# Single-residue changes in a nanobody against a Pseudomonas ubiquitin-like protein

The target is a ubiquitin-like protein from Pseudomonas.

Target sequence: MTNINSDSGKINIRVMDQLRSTMQFEIKKTTILKKLMSAYCERSGAAIESLEFRLDGQPINKMDTPELLDMEDGDVIEVYQKNTLYS

Starting nanobody, numbered sequentially along the chain: QVQLQESGGGLVQAGGSLRLSCAASGNPLSNYIVGWYRQAPGKEREFVAGIRGTRTSYADSVKGRFTISRDNAKNTVYLQMNSLKPEDTAVYYCAAYLYGTTTNYWGQGTQVTVSS

The two are predicted to dock like this:
Amino acid sequence: MTNINSDSGKINIRVMDQLRSTMQFEIKKTTILKKLMSAYCERSGAAIESLEFRLDGQPINKMDTPELLDMEDGDVIEVYQKNTLYS
Amino acid sequence: QVQLQESGGGLVQAGGSLRLSCAASGNPLSNYIVGWYRQAPGKEREFVAGIRGTRTSYADSVKGRFTISRDNAKNTVYLQMNSLKPEDTAVYYCAAYLYGTTTNYWGQGTQVTVSS
Repeated sequence: MTNINSDSGKINIRVMDQLRSTMQFEIKKTTILKKLMSAYCERSGAAIESLEFRLDGQPINKMDTPELLDMEDGDVIEVYQKNTLYS
Repeated sequence: QVQLQESGGGLVQAGGSLRLSCAASGNPLSNYIVGWYRQAPGKEREFVAGIRGTRTSYADSVKGRFTISRDNAKNTVYLQMNSLKPEDTAVYYCAAYLYGTTTNYWGQGTQVTVSS
């Protein structure tokens, strides 16, 4: 038996960019997703304000938590470059 | 578009209770994710509790002591805070947003001060 369900309240989430490169994170279901976004940016070298994160095509609010979004272990967050309307 | 007004803060002794209210106007909160956040002086704003439909979520530091609830008829979300501790002292904010959007609507905040 290797099933470790997240009794600790943690889940594994993958963040995938538009080039299909992925990073995996383990976070508590009650963690504000801004923290995951910040961790992604630190490792990728990107500025958090230049990126938009989406779940199932819907923008993620920085104040969201996995629990409030009904996220499950193995869910994928997509990351995109944020458009600037005047550049 | 929704406007939020917090109320119910104040000074309370450690071990005491307070109930915060987040009353909304402009749109019904029923489809919004609503959260309570707090910020103590010199610290970052942190998540306290949130509600989406009937699903609730709590920061570890408040589980078992705080309860979030919603009254759709009054268009109001509550935070019942029991067994208050000095470390709960902060300005408490409610925020509301629709699932799948990045725009947040914030109240002005209400001060909670817990004396030892």

All structures and effects on binding described here are computed predictions, plausible estimates that have not been measured.

Design 1. With the change of binder tyrosine 97 to glutamate in CDR3, the target is predicted to be engaged far better than by the starting nanobody. Tyr97 lies against target Asn61, Met63 and Asp64 and hydrogen bonds to Asp64. Glu97 instead forms a salt bridge with target Lys62 and hydrogen bonds to Asn61 and the backbone of Lys62 and Met63, so a carboxylate appears well matched to this loop. The binder shifts, bringing its Ile33 against target Asn61 and Met63 and its Arg52 against target Asp64. Binder Tyr37 loses its packing, and Arg52 its bond to the backbone of target Leu68. This becomes the working design.

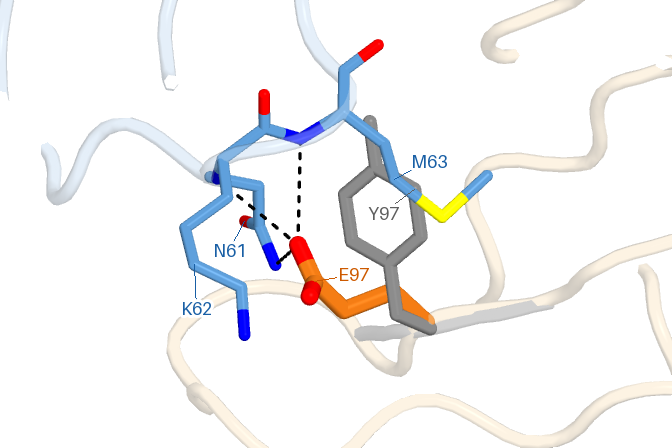
Tyrosine 97 (gray) to glutamate (orange) beside target Asn61, Lys62 and Met63 (blue), with the old binder laid onto the new pose. Dashes in these pictures mark polar contacts in a single prediction; the text goes by what most predictions agree on, which may be fewer bonds.

Design 2. Once threonine 101 is changed to serine in CDR3, the binder is expected to grip about as tightly as the working design. Both residues hydrogen bond to target Asn61 through their own backbone, which probably makes the threonine methyl group dispensable. Thr101 stays.

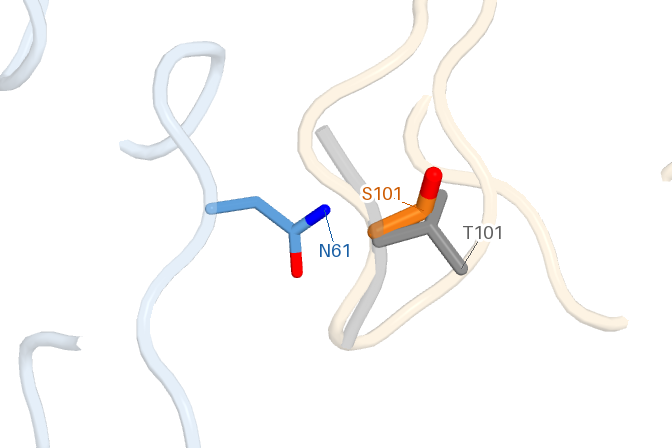
Threonine 101 to serine, with target Asn61.

Design 3. Modelled binding moves sharply downward after the change of alanine 95 to tryptophan. Ala95, at the start of CDR3, rests against target Met63, whereas the variant has no reliable predicted placement. The indole ring is probably too large for the space a methyl group occupies. The change is dropped.

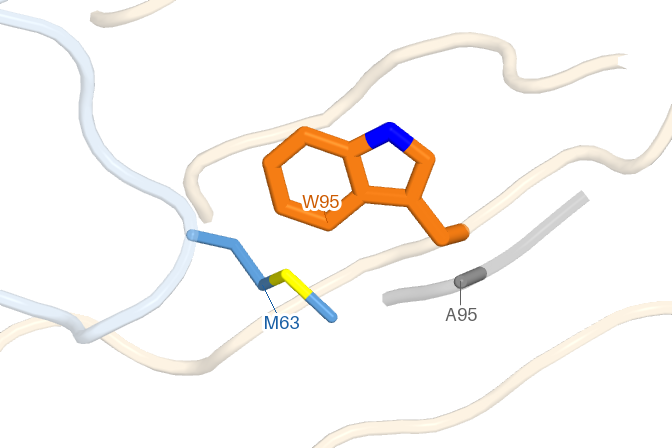
Alanine 95 to tryptophan, with target Met63.

Design 4. The prediction for serine 57 to glycine in CDR2 is a loss of binding. Ser57 hydrogen bonds to target Thr65 and Glu67 and sits against Leu68, while glycine only grazes Glu67 and Leu68. Binder Arg55 trades its packing against target Leu68 for bonds to the target backbone, and binder Tyr37 regains target Met63, but these apparently do not make up for the missing hydroxyl. Ser57 stays.

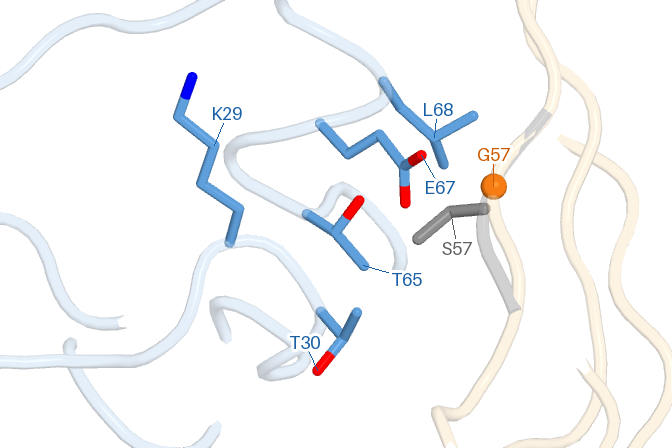
Serine 57 to glycine, with target residues including Thr65, Glu67 and Leu68.

Design 5. With asparagine 104 changed to glutamate in CDR3, predicted engagement is better than for the working design. Asn104 hardly reaches target Lys62 and Met63. Glu104 lies against Lys62 and forms salt bridges with both it and target Lys34, although binder Glu97 gives up its packing against Lys62. The longer, negative side chain seems to suit this pair of lysines. The working design now carries Glu97 and Glu104.

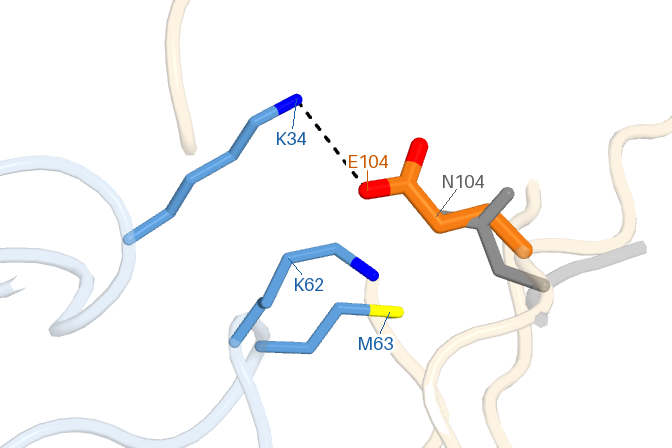
Asparagine 104 to glutamate, with target Lys34, Lys62 and Met63.

Design 6. Once alanine 95 is changed to valine, the binder is expected to hold the target more loosely than the working design does. Valine still contacts target Met63, but the salt bridge from binder Glu104 to target Lys34 disappears. Together with the tryptophan result, this suggests a tight space where even modest bulk disturbs nearby contacts. Ala95 stays.

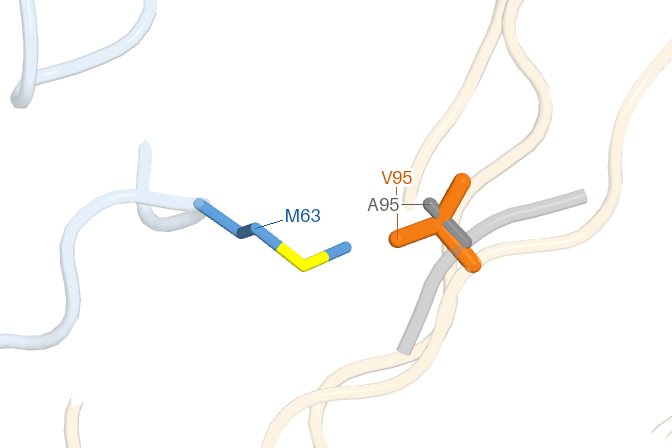
Alanine 95 to valine, with target Met63.

Design 7. Computed binding falls far below that of the working design after the change of glutamate 97 back to tyrosine. The ring recovers its hydrogen bond to target Asp64, but the salt bridge to Lys62 and the bonds to the loop backbone are lost. The pose shifts, parting binder Ile33 from target Asn61 and Met63. Glutamate therefore appears to matter with Glu104 present as well, and Glu97 is retained.

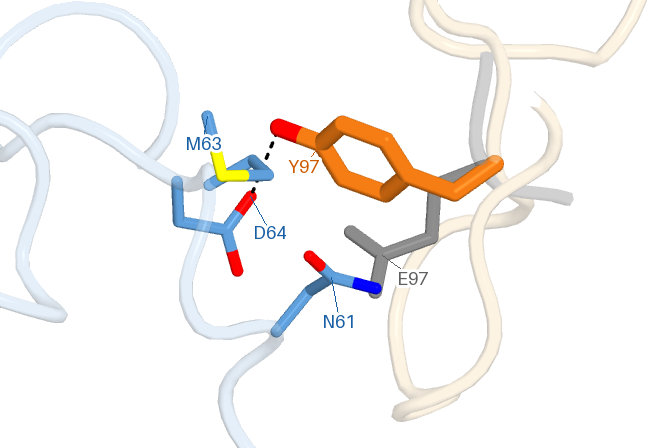
Glutamate 97 to tyrosine beside target Asn61, Met63 and Asp64, with the old binder laid onto the new pose.

Design 8. The prediction for threonine 54 to aspartate in CDR2 is no change in binding. Neither residue makes a lasting contact with the target, so the added charge presumably has no partner. Thr54 stays.

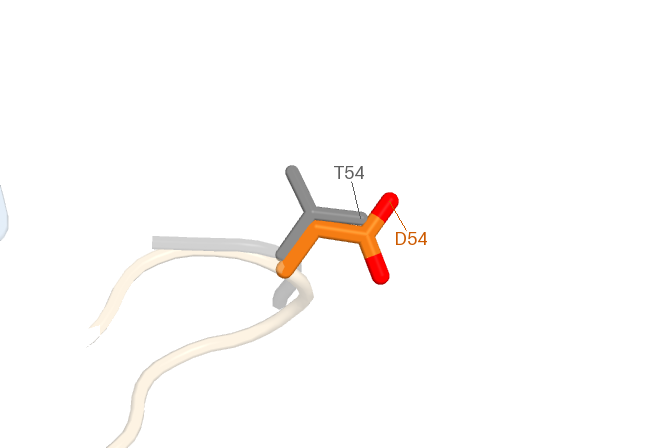
Threonine 54 to aspartate, with no target residue close enough to draw.

Design 9. With arginine 52 changed to histidine in CDR2, the target is predicted to be engaged far worse than by the working design. Arg52 forms a salt bridge with target Asp64 and lies along Leu68 and Leu69 of a target helix. The variant cannot be placed with confidence, plausibly because histidine is shorter and mostly uncharged. Arg52 stays.

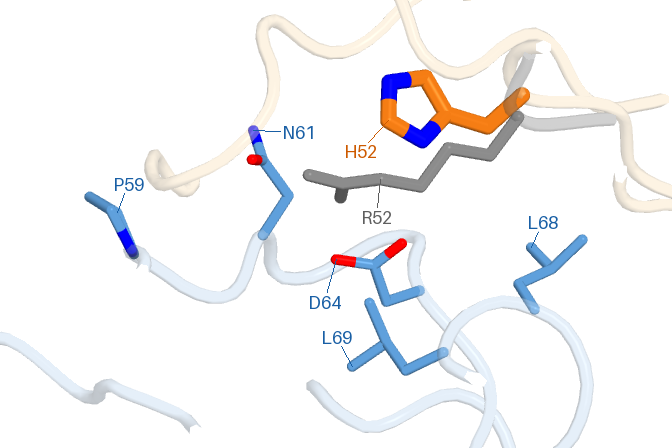
Arginine 52 to histidine near target Asp64, Leu68 and Leu69, with the variant laid onto the earlier pose.

Design 10. Once arginine 55 is changed to glutamate in CDR2, the expected grip is far looser than that of the working design. Arg55 contacts target Leu68 and forms a salt bridge with Asp70. No dependable pose emerges for the variant, probably because the reversed charge turns attraction to Asp70 into repulsion. The change is dropped.

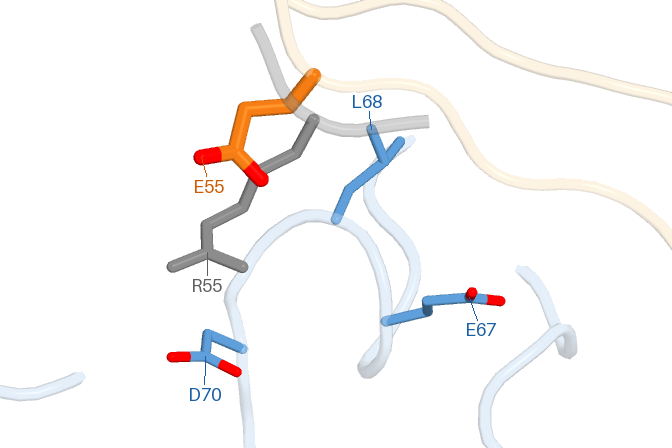
Arginine 55 to glutamate, with target Glu67, Leu68 and Asp70.

Design 11. Modelled binding moves neither up nor down after the change of tyrosine 58 to asparagine in CDR2. Either residue only brushes target Thr30 and Glu67, so the ring seems to contribute little. Binder Glu97 regains packing against target Lys62 without evident benefit. Tyr58 stays.

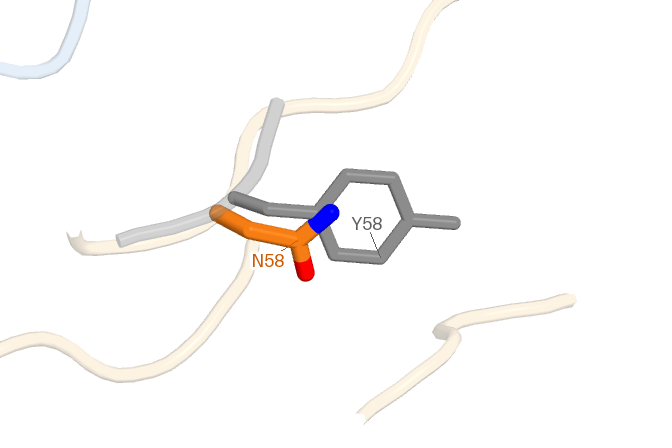
Tyrosine 58 to asparagine, with no target residue close enough to draw.

Design 12. The prediction for tyrosine 99 to histidine in CDR3 is a loss of binding. Both side chains make only glancing contact with target Asn61, so the contacts do not explain the result. Tyr99 stays.

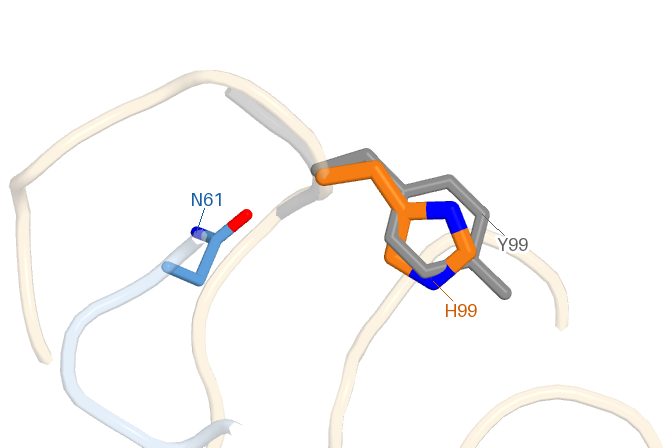
Tyrosine 99 to histidine, with target Asn61.

Design 13. With tyrosine 99 changed to phenylalanine, the target is predicted to be engaged about as well as by the working design. The marginal contact with target Asn61 persists, and the tyrosine hydroxyl appears unnecessary. The working design is unchanged.

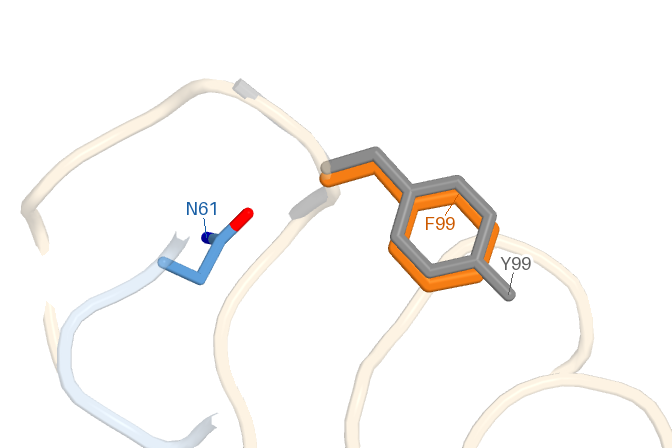
Tyrosine 99 to phenylalanine, with target Asn61.

Design 14. Once glutamate 97 is changed to leucine, the binder is expected to grip far more loosely than the working design, and its pose becomes uncertain. Leucine can supply neither the salt bridge to target Lys62 nor the side-chain hydrogen bonds to the surrounding loop. As with tyrosine, the missing carboxylate is the likely cause. Glu97 stays.

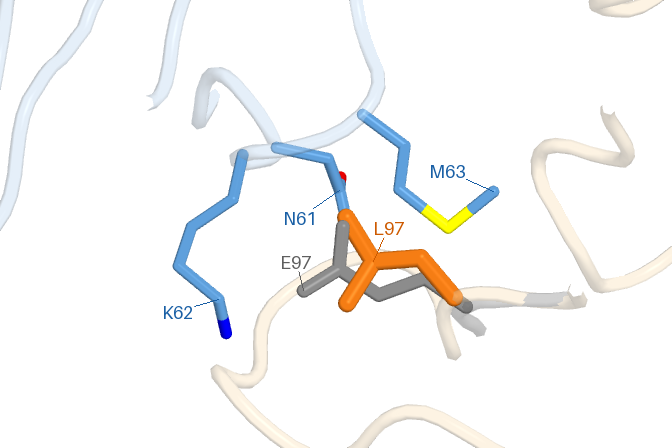
Glutamate 97 to leucine beside target Asn61, Lys62 and Met63, with the variant laid onto the earlier pose.

Design 15. Computed binding drops steeply after the change of isoleucine 33 to asparagine in CDR1. Ile33 nestles against target Asn61 and Met63, whereas the variant yields no trustworthy pose. A polar amide is probably a poor substitute for a hydrocarbon surface beside methionine. Ile33 stays.

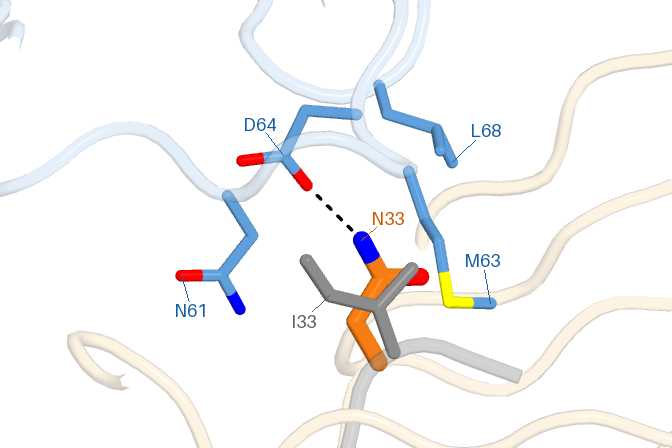
Isoleucine 33 to asparagine, with target Asn61, Met63, Asp64 and Leu68.

Design 16. The prediction for tyrosine 99 to arginine is a loss of binding. Arginine, like tyrosine, scarcely meets target Asn61, and the contacts again offer no explanation. The variants at this position suggest a preference for a six-membered aromatic ring, perhaps to support the shape of CDR3. Tyr99 stays.

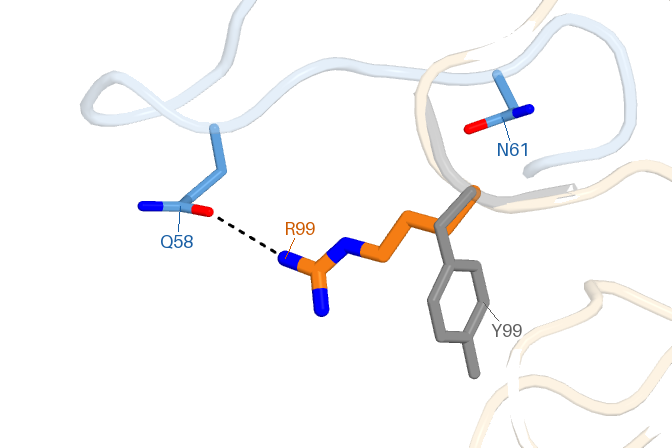
Tyrosine 99 to arginine, with target Gln58 and Asn61.

Design 17. With arginine 52 changed to lysine, predicted engagement roughly matches that of the working design. Lysine keeps the salt bridge to target Asp64 and the contact with Leu68 but loses Leu69, while binder Ile33 gains contact with target Asp64. Set beside the histidine result, this suggests that a long, positive side chain is what counts here. Arg52 is retained.

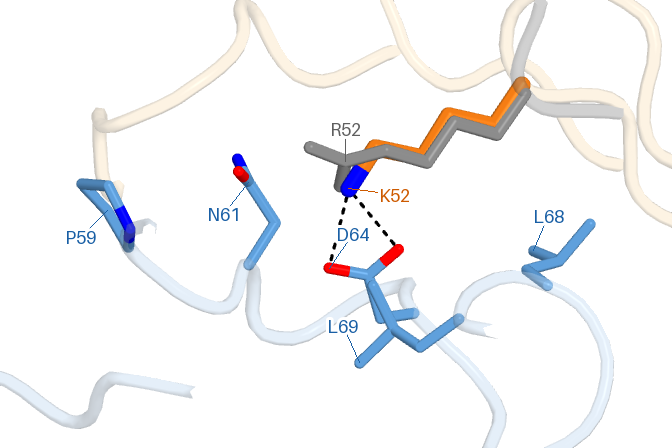
Arginine 52 to lysine, with target residues including Asp64, Leu68 and Leu69.

Design 18. Once threonine 103 is changed to tryptophan in CDR3, the expected grip is looser than that of the working design. Thr103 skims target Lys62, while tryptophan finds no stable partner and binder Glu104 loses its salt bridge to target Lys34. The bulky ring may unsettle its neighbour, costing the same bridge as in design 6. Thr103 stays.

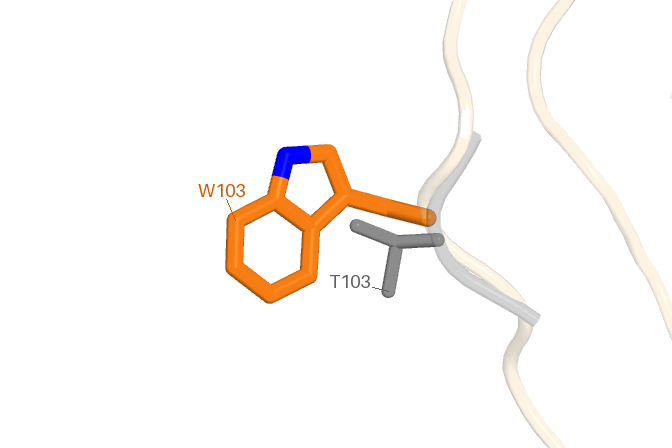
Threonine 103 to tryptophan, with no target residue close enough to draw.

Design 19. Modelled binding moves far downward after the change of glycine 100 to glutamine in CDR3. Glutamine keeps the backbone hydrogen bond to target Asn61 and adds a hydrogen bond to Gln58 and packing against Pro59, so the contacts do not account for the loss. The binder loop may need a backbone conformation that glycine adopts more easily. Gly100 stays.

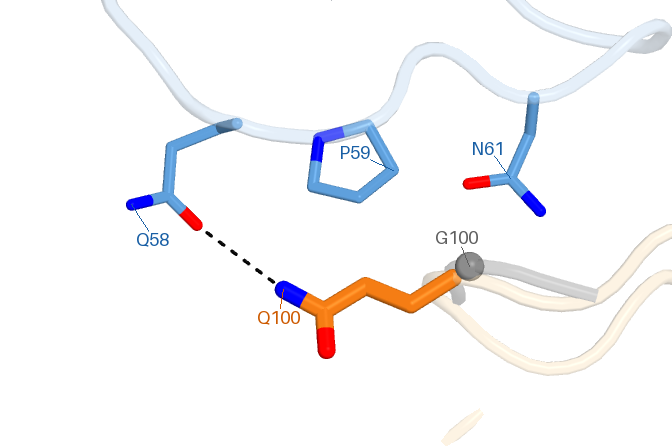
Glycine 100 to glutamine, with target Gln58, Pro59 and Asn61.

The best design overall is design 5, which combines tyrosine 97 to glutamate with asparagine 104 to glutamate. It is predicted to bind far better than the starting nanobody, and its interface is modelled with moderate confidence.

Final sequence: QVQLQESGGGLVQAGGSLRLSCAASGNPLSNYIVGWYRQAPGKEREFVAGIRGTRTSYADSVKGRFTISRDNAKNTVYLQMNSLKPEDTAVYYCAAELYGTTTEYWGQGTQVTVSS

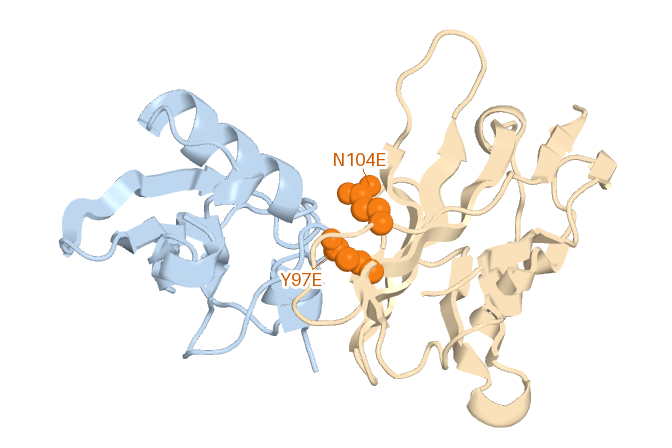
The final complex, with the target pale blue, the binder pale orange and the side chains that differ from the start as orange spheres.

The predictions favor a binder whose CDR3 presents acidic side chains to the target's lysines. Binder Glu97 pairs with target Lys62 and hydrogen bonds to the loop from Asn61 to Met63, while binder Glu104 bridges to target Lys34 and Lys62. The backbone of binder Leu98, Gly100, Thr101 and Thr102 adds hydrogen bonds to the same loop. Around target Met63, the favored binder residues are a hydrophobic Ile33 and a small Ala95.

In CDR2 the favored charge is positive: arginine or lysine at binder position 52 for target Asp64, and arginine at 55 for target Asp70, both also lying against target Leu68. The hydroxyl of binder Ser57 suits target Thr65 and Glu67. In the final model, binder framework residues Tyr37 and Phe47 cover target Ile32, and binder Asp60 pairs with target Lys28, though no change tests these positions.

The predictions disfavor losing the carboxylate at binder position 97, the positive charge at 52 or 55, or the hydroxyl at 57. They also argue against a polar residue at 33, added bulk at 95, 100 or 103, and histidine or arginine at 99, where tyrosine and phenylalanine serve about equally. Positions 54, 58 and 101 tolerate the changes tried, with no predicted gain.